The starting design was an 81-residue minibinder that lay along the N-terminal strand of a phage integrase family protein from an unclassified Streptomyces and covered a neighbouring helix. All structures and effects on binding described here were computed, and none was measured.

Target sequence: MTQVEQPANLNRWTDSAARLITLILIRCGLRVSDACTIQFDCLLHDGQGAPYLRYFNKMSREAAVPIDEEIETEIRAQQQRILQRWPDGNPHLFPRLKGNADGTRHSYR

Starting binder: PPITTITVPKKFFVRKGRVYHAEVRLSSETLEDIEENGGLTLEIEEVDEDIEWDVFLSVFEDENGEHWLLIIISRADEDDQ

Folding the sequences together gives this model.
């Protein structure tokens, strides 16, 4: 039996960041910790223009996974939301999740 | 008030790559308790206790107005059992 405690203000699907990270987790199959630490500049395109999501695993090894157009669009929307809140930029795609590597504290107010 | 505990059997989980996910319906009463208590405790039955898990939880409302807890977990390390 594995027990995990979730802090206050459980993530709501209607929260755009929570929705996006959920899509990434389920469609891309990334580890929760890898998805929560995705960098702001995470979009890559190959020579054919196909989009990829760049991430780093626990070993700080760079990797990429192909993504669909919906995820690419939602990432760009998230980047815009981050710039509105942090006009000078933020290194993380999910700033509120930085430092919650065990995944048990992904709920924010 | 005591922290709300949600217990989920291992068989509810579906795998995609390194991620396992499950959905559990939440009654309005349970959701209100979770929000009032400021959180929940998740128990997953029949999983290997030697494995450390990272957990992401969110709540969504389906088209019928029912609420669901979406549970997404992945191993915190790369060790296999």
């Amino acid at each position: 039996m594995t027990q995990v405690e979730q802090p206050a203000n459980l993530n709501r699907w209607t929260d755009s960041a929570a929705r996006l990270i959920t899509l990434i987790l389920i469609r891309c199959g990334l580890r929760v910790s890898d998805a929560c630490t995705i960098q702001f500049d995470c979009l890559l395109h190959d020579g054919q223009g196909a989009p990829y999501l760049r991430y780093f695993n626990k070993m700080s090894r760079e990797a990429a996974v192909p993504i669909d157009e919906e995820i690419e669009t939602e990432i760009r929307a998230q980047q815009q939301r981050i710039l509105q809140r942090w006009p000078d930029g933020n290194p993380h795609l999910f700033p509120r999740l930085k430092g919650n590597a065990d995944g048990t504290r992904h709920s924010y107010r | 008030p005591p922290i709300t505990t949600i217990t989920v059997p291992k068989k509810f989980f579906v795998r995609k790559g390194r991620v396992y996910h499950a959905e559990v319906r939440l009654s309005s009463e349970t959701l209100e308790d979770i929000e009032e208590n400021g959180g929940l405790t998740l128990e997953i039955e029949e999983v290997d206790e030697d494995i450390e898990w990272d957990v992401f939880l969110s709540v969504f409302e389906d088209e019928n107005g029912e609420h669901w807890l979406l549970i997404i977990i992945s191993r915190a390390d790369e060790d296999d059992q």

Binder Leu40, Leu42 and Ile44 paired through their backbones with target Gln6, Val4 and Thr2, while binder Val59 paired with target Asn11 and Trp13. Binder Phe56, Leu70 and Ile72 covered the largely hydrophobic target helix between Ala18 and Ile26. This design was the first template, the best so far on which each mutant was built. All mutations were in the binder.

## Mutant 1

Tyrosine in place of Phe56, glutamine in place of Phe60 and arginine in place of Glu78 were predicted to destabilize the complex greatly. Phe56 had nestled among target Asn11, Ala18, Ile21, Leu25 and Val32, and Phe60 against target Trp13. No reliable pose emerged, but burying a hydroxyl and losing an aromatic contact were plausible costs.

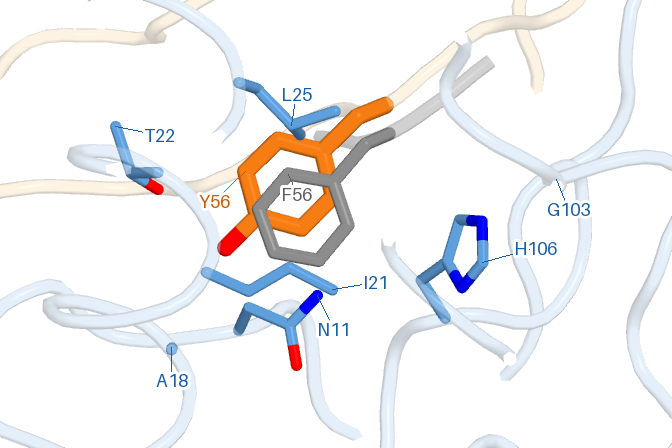
Tyrosine (orange) in place of Phe56 (gray), overlaid on the template pose, with target Asn11, Ala18, Ile21 and Leu25 in blue. Only one of the repeated predictions is pictured each time, with dashes for its possible hydrogen bonds; the text follows the consensus of the predictions, so the two can differ.

## Mutant 2

With glutamate in place of Val19, aspartate in place of Val47, arginine in place of Phe56 and lysine in place of Leu70, strong destabilization was predicted. Each put a charge where a hydrophobic side chain had met the target, as Leu70 had at target Thr22 and Ile26. Charges are costly to strip of water, which may explain the result, although the new pose was uncertain.

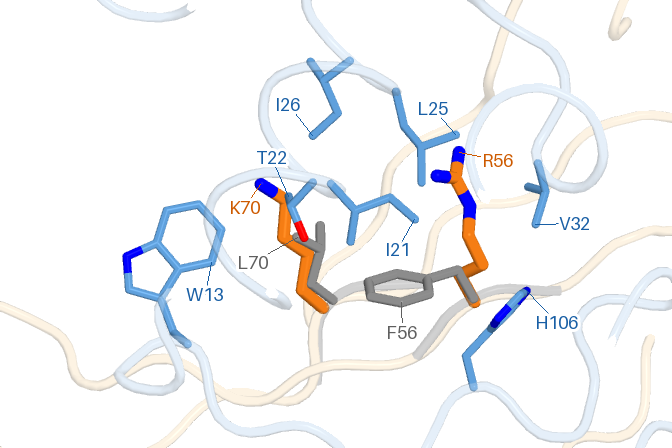
Arginine in place of Phe56 and lysine in place of Leu70, overlaid on the template pose near target Ile21, Thr22, Leu25 and Ile26.

## Mutant 3

Glutamate in place of Gly39 and valine in place of Ser58 were predicted to destabilize the complex sharply. Both original residues had only grazed the target, and the mutant could not be placed reliably, so the contacts offered no explanation.

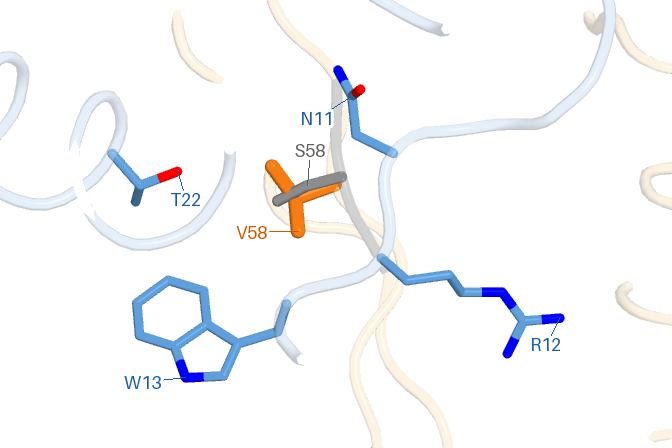
Valine in place of Ser58, overlaid on the template pose near target Asn11, Arg12 and Trp13.

## Mutant 4

This mutant had valine in place of both Gly38 and Leu42, glutamine in place of Val47 and methionine in place of Leu69. The predicted destabilization was large, and the pose unresolved. Gly38 and Leu42 had made backbone hydrogen bonds with target Ala8 and Val4. Valine allows fewer backbone conformations than glycine and may have strained the loop.

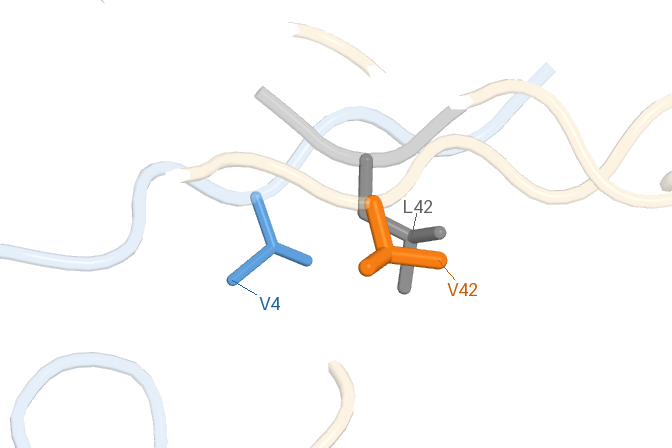
Valine in place of Leu42, overlaid on the template pose beside target Val4.

## Mutant 5

Asparagine in place of Thr41, glutamate in place of Val59 and glutamine in place of Arg75 were predicted to destabilize the complex severely. Thr41 had rested on target Gln3, and Val59 on target Leu10. A carboxylate would probably suit that leucine poorly, but no dependable pose confirmed this.

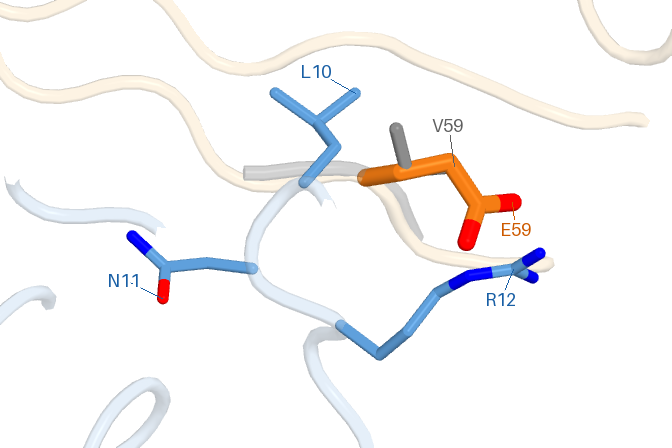
Glutamate in place of Val59, overlaid on the template pose near target Leu10, Asn11 and Arg12.

## Mutant 6

Valine in place of both Glu43 and Ile44, with isoleucine in place of Val55, gave a large predicted destabilization. Glu43 had hydrogen-bonded to target Gln3, which a valine side chain cannot do, and Val55 had touched target Val4. With the new arrangement uncertain, no mutation could be singled out.

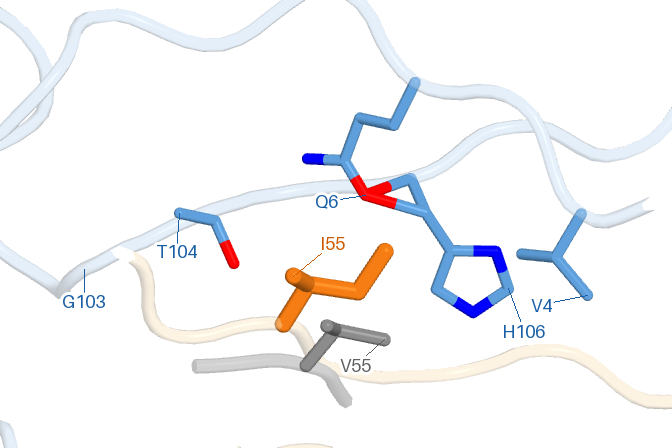
Isoleucine in place of Val55, near target Val4, Gln6 and His106.

## Mutant 7

Phenylalanine in place of Leu40, tyrosine in place of Val55, leucine in place of Phe56 and glycine in place of Ser58 were predicted to destabilize the complex. No clear pose resulted. The new rings may have crowded target Leu10 and Val4, while leucine offered the target helix less surface and glycine tends to loosen strands.

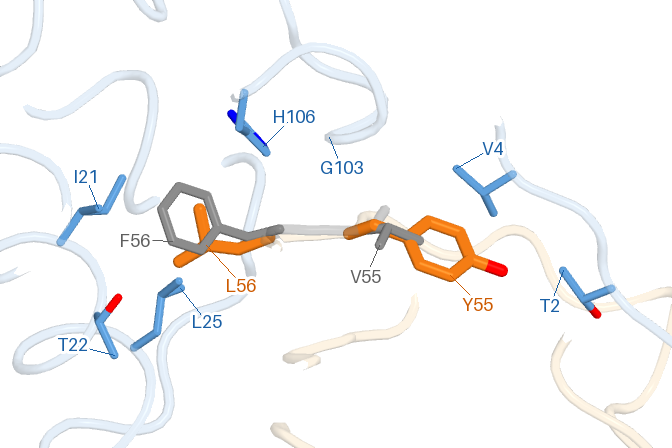
Leucine in place of Phe56 and tyrosine in place of Val55, overlaid on the template pose near target Val4, Ile21 and Leu25.

## Mutant 8

Alanine in place of Val47, leucine in place of Val55 and valine in place of Ser58 were predicted to stabilize the complex greatly. Leu55 kept the contact with target Val4 and also reached His106. Val58, a good strand former, packed against target Asn11, Arg12 and Trp13, where serine had made little contact, and neighbouring Leu57 gained a backbone pairing with Asn11. Ala47 loosened from target Thr2, and binder Leu70 left target Thr22.

Better packing and pairing probably outweighed these losses, although Val58 had also appeared in mutant 3 and was no guarantee of improvement. This mutant became the template.

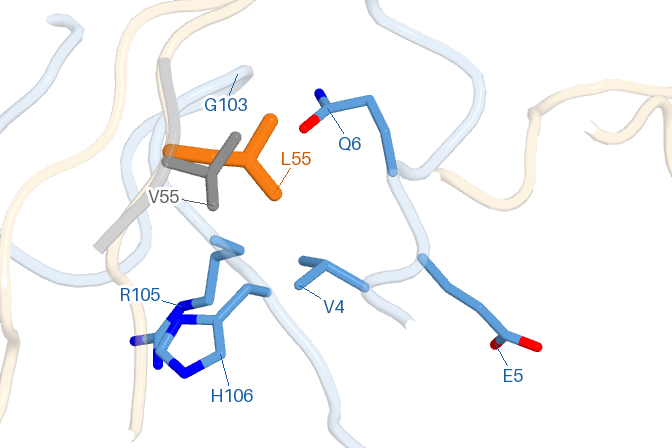
Leucine in place of Val55, near target Val4, Gln6 and His106.

## Mutant 9

With isoleucine in place of Arg18, glutamine in place of both Val19 and Leu57, and glutamate in place of Asp48, the complex was predicted to be strongly destabilized. Leu57 had lain against target Gln6 and Leu10, and Val19 against target Leu25, Gly29 and Leu30. Long polar side chains may have fitted these spots badly, though the pose was unreliable.

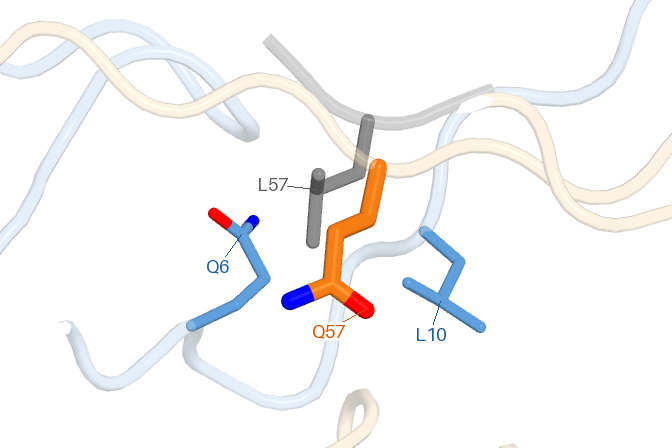
Glutamine in place of Leu57, overlaid on the template pose near target Gln6 and Leu10.

## Mutant 10

Asparagine in place of Arg18 and lysine in place of Glu43 were predicted to stabilize the complex. Arg18 had held its positive charge near target Arg31. Neutral asparagine still packed there and kept the backbone bond to target Gly29, so relief of repulsion was a likely benefit. Lys43 merely brushed target Gln3, giving up glutamate's hydrogen bond, and its contribution was unclear. Both mutations entered the template.

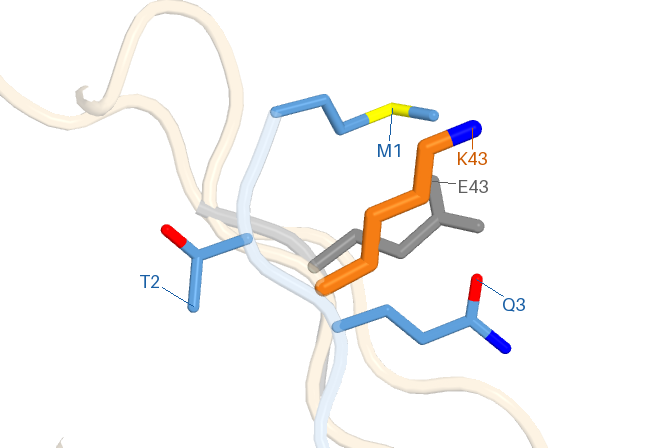
Lysine in place of Glu43, near target Met1, Thr2 and Gln3.

## Mutant 11

Glutamate in place of Val19, alanine in place of Thr41, glycine in place of Lys43 and leucine in place of Val59 brought a large predicted destabilization. The binder had no trustworthy placement. Possible causes included a charge beside target Leu25, a more flexible pairing strand, and an altered fit against target Leu10 and Arg12, where Val59 had sat.

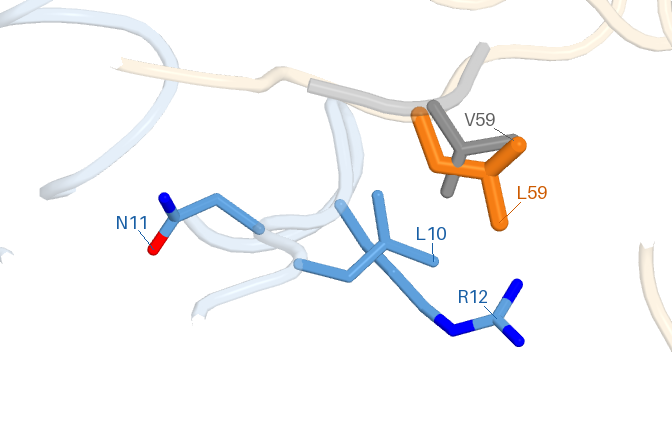
Leucine in place of Val59, overlaid on the template pose near target Leu10, Asn11 and Arg12.

## Mutant 12

This mutant had asparagine in place of Val19, glutamate in place of Gly39, tyrosine in place of Phe60 and serine in place of Asp79. Together they were predicted to stabilize the complex. Asn19 stayed against target Gly29 and added hydrogen bonds to the backbone of Leu25 and Leu30, suggesting that a short amide suited the polar groups exposed at this helix end.

Tyr60 preserved the contact with target Trp13, while Glu39 and Ser79 remained peripheral. Although binder Asp80 lost a salt bridge to target Arg31, all four mutations were carried into the template.

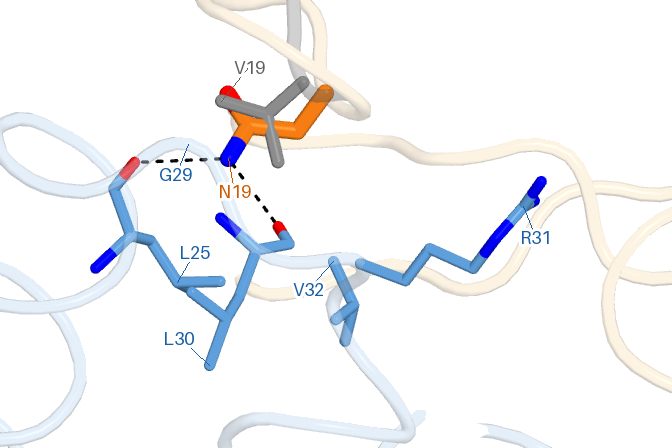
Asparagine in place of Val19, near target Leu25, Gly29 and Leu30.

## Mutant 13

Methionine in place of both Leu42 and Phe56, with tyrosine in place of Glu49, was predicted to destabilize the complex greatly. Of the broad target patch that Phe56 had covered, Met56 retained only Ile21. Met42 kept the backbone bond that now joined this position to target Gln6, and Tyr49 gained packing on target Thr2, leaving the lost ring at position 56 as the likeliest cause.

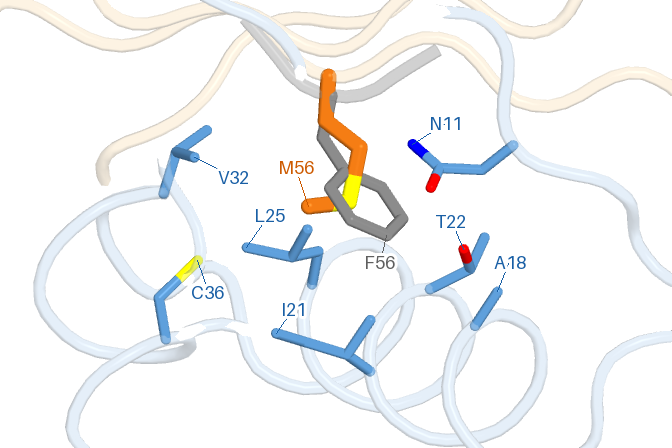
Methionine in place of Phe56, near target Asn11, Ala18, Ile21, Leu25 and Val32.

## Mutant 14

For methionine in place of both Leu42 and Glu52, with alanine in place of Val59, the prediction was severe destabilization. Met52 still touched target Arg109 but could not form glutamate's salt bridge. Ala59 kept its backbone bonds but no longer reached target Arg12, and binder Asn19 lost its bond to target Leu25. These losses apparently outweighed a new salt bridge between binder Lys43 and target Glu5.

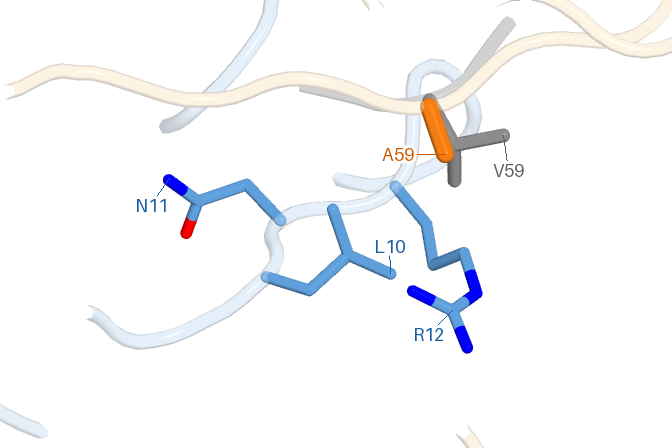
Alanine in place of Val59, near target Leu10, Asn11 and Arg12.

## Mutant 15

Isoleucine in place of Leu31, aspartate in place of Glu49 and methionine in place of Ile51 were predicted to destabilize the complex. None of these positions made more than glancing contact, before or after. The effect may have been indirect, since binder Glu52 lost its salt bridge to target Arg109 and binder Val59 its packing on target Arg12.

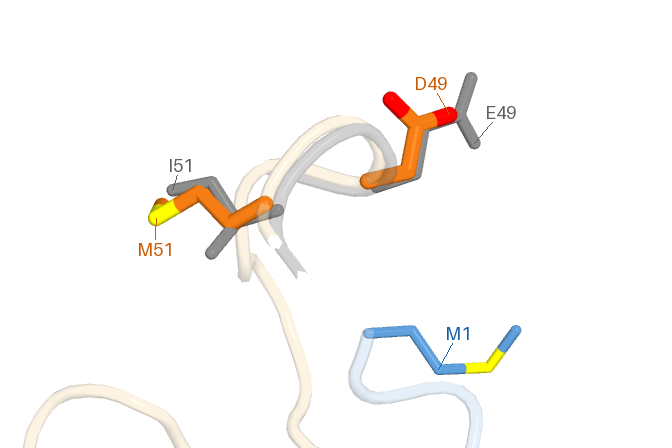
Aspartate in place of Glu49 and methionine in place of Ile51, with the template overlaid on the new pose near target Met1.

## Mutant 16

Serine in place of Glu39, threonine in place of Asp54, aspartate in place of Glu78 and glutamate in place of Asp80 were predicted to destabilize the complex strongly. Thr54 preserved the contacts with target Val32 and Tyr108. Asp78, however, lost the salt bridge to target Arg31, perhaps because it was too short, and the bridge from binder Glu52 to target Arg109 also disappeared.

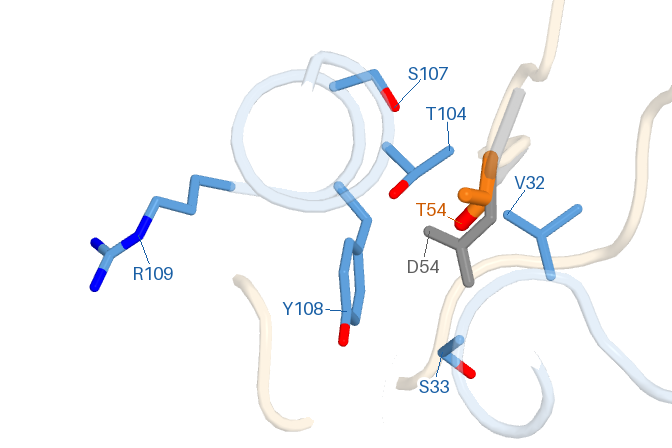
Threonine in place of Asp54, near target Val32, Tyr108 and Arg109.

## The final design

Mutant 12 was the best overall and was predicted to form a far more stable complex than the starting design.

Final binder: PPITTITVPKKFFVRKGNNYHAEVRLSSETLEDIEENGELTLKIEEADEDIEWDLFLVVYEDENGEHWLLIIISRADESDQ

It carried Asn18, Asn19, Glu39, Lys43, Ala47, Leu55, Val58, Tyr60 and Ser79, none of which was tested alone. The modelled strand pairing had shifted by two residues from the start, so binder Leu40, Leu42 and Ile44 now bonded to target Ala8, Gln6 and Val4. In this pose, binder Leu55 rested on target Ala8, and binder Lys43 hydrogen-bonded to target Gln3.

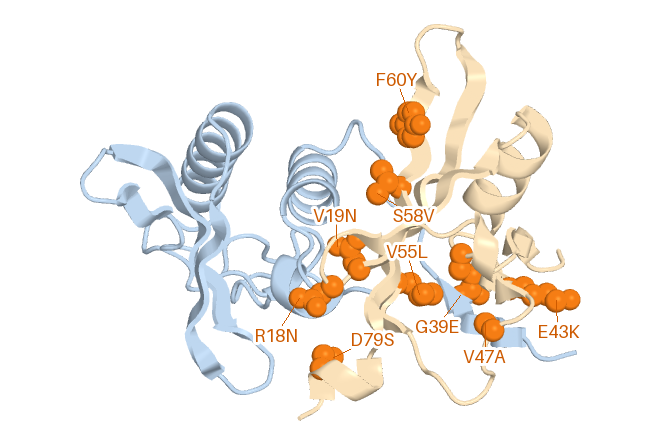
The whole final complex, with the target pale blue, the binder pale orange and side chains that differ from the start as orange spheres.

The predictions favored a binder that paired its strands with the target's N-terminal segment and packed hydrophobic side chains at positions 55 to 59. Phenylalanine at 56 covered the target helix, supported by Leu70 and Ile72, while valines at 58 and 59 and an aromatic ring at 60 met target Leu10 to Trp13. Around this core, they favored short neutral amides at 18 and 19, and glutamates at 52 and 78 to reach target Arg109 and Arg31. They disfavored combinations that replaced binder Leu42, Phe56 or Val59, put charges on hydrophobic contacts, introduced glycine into strands, or shortened or neutralized those bridging glutamates.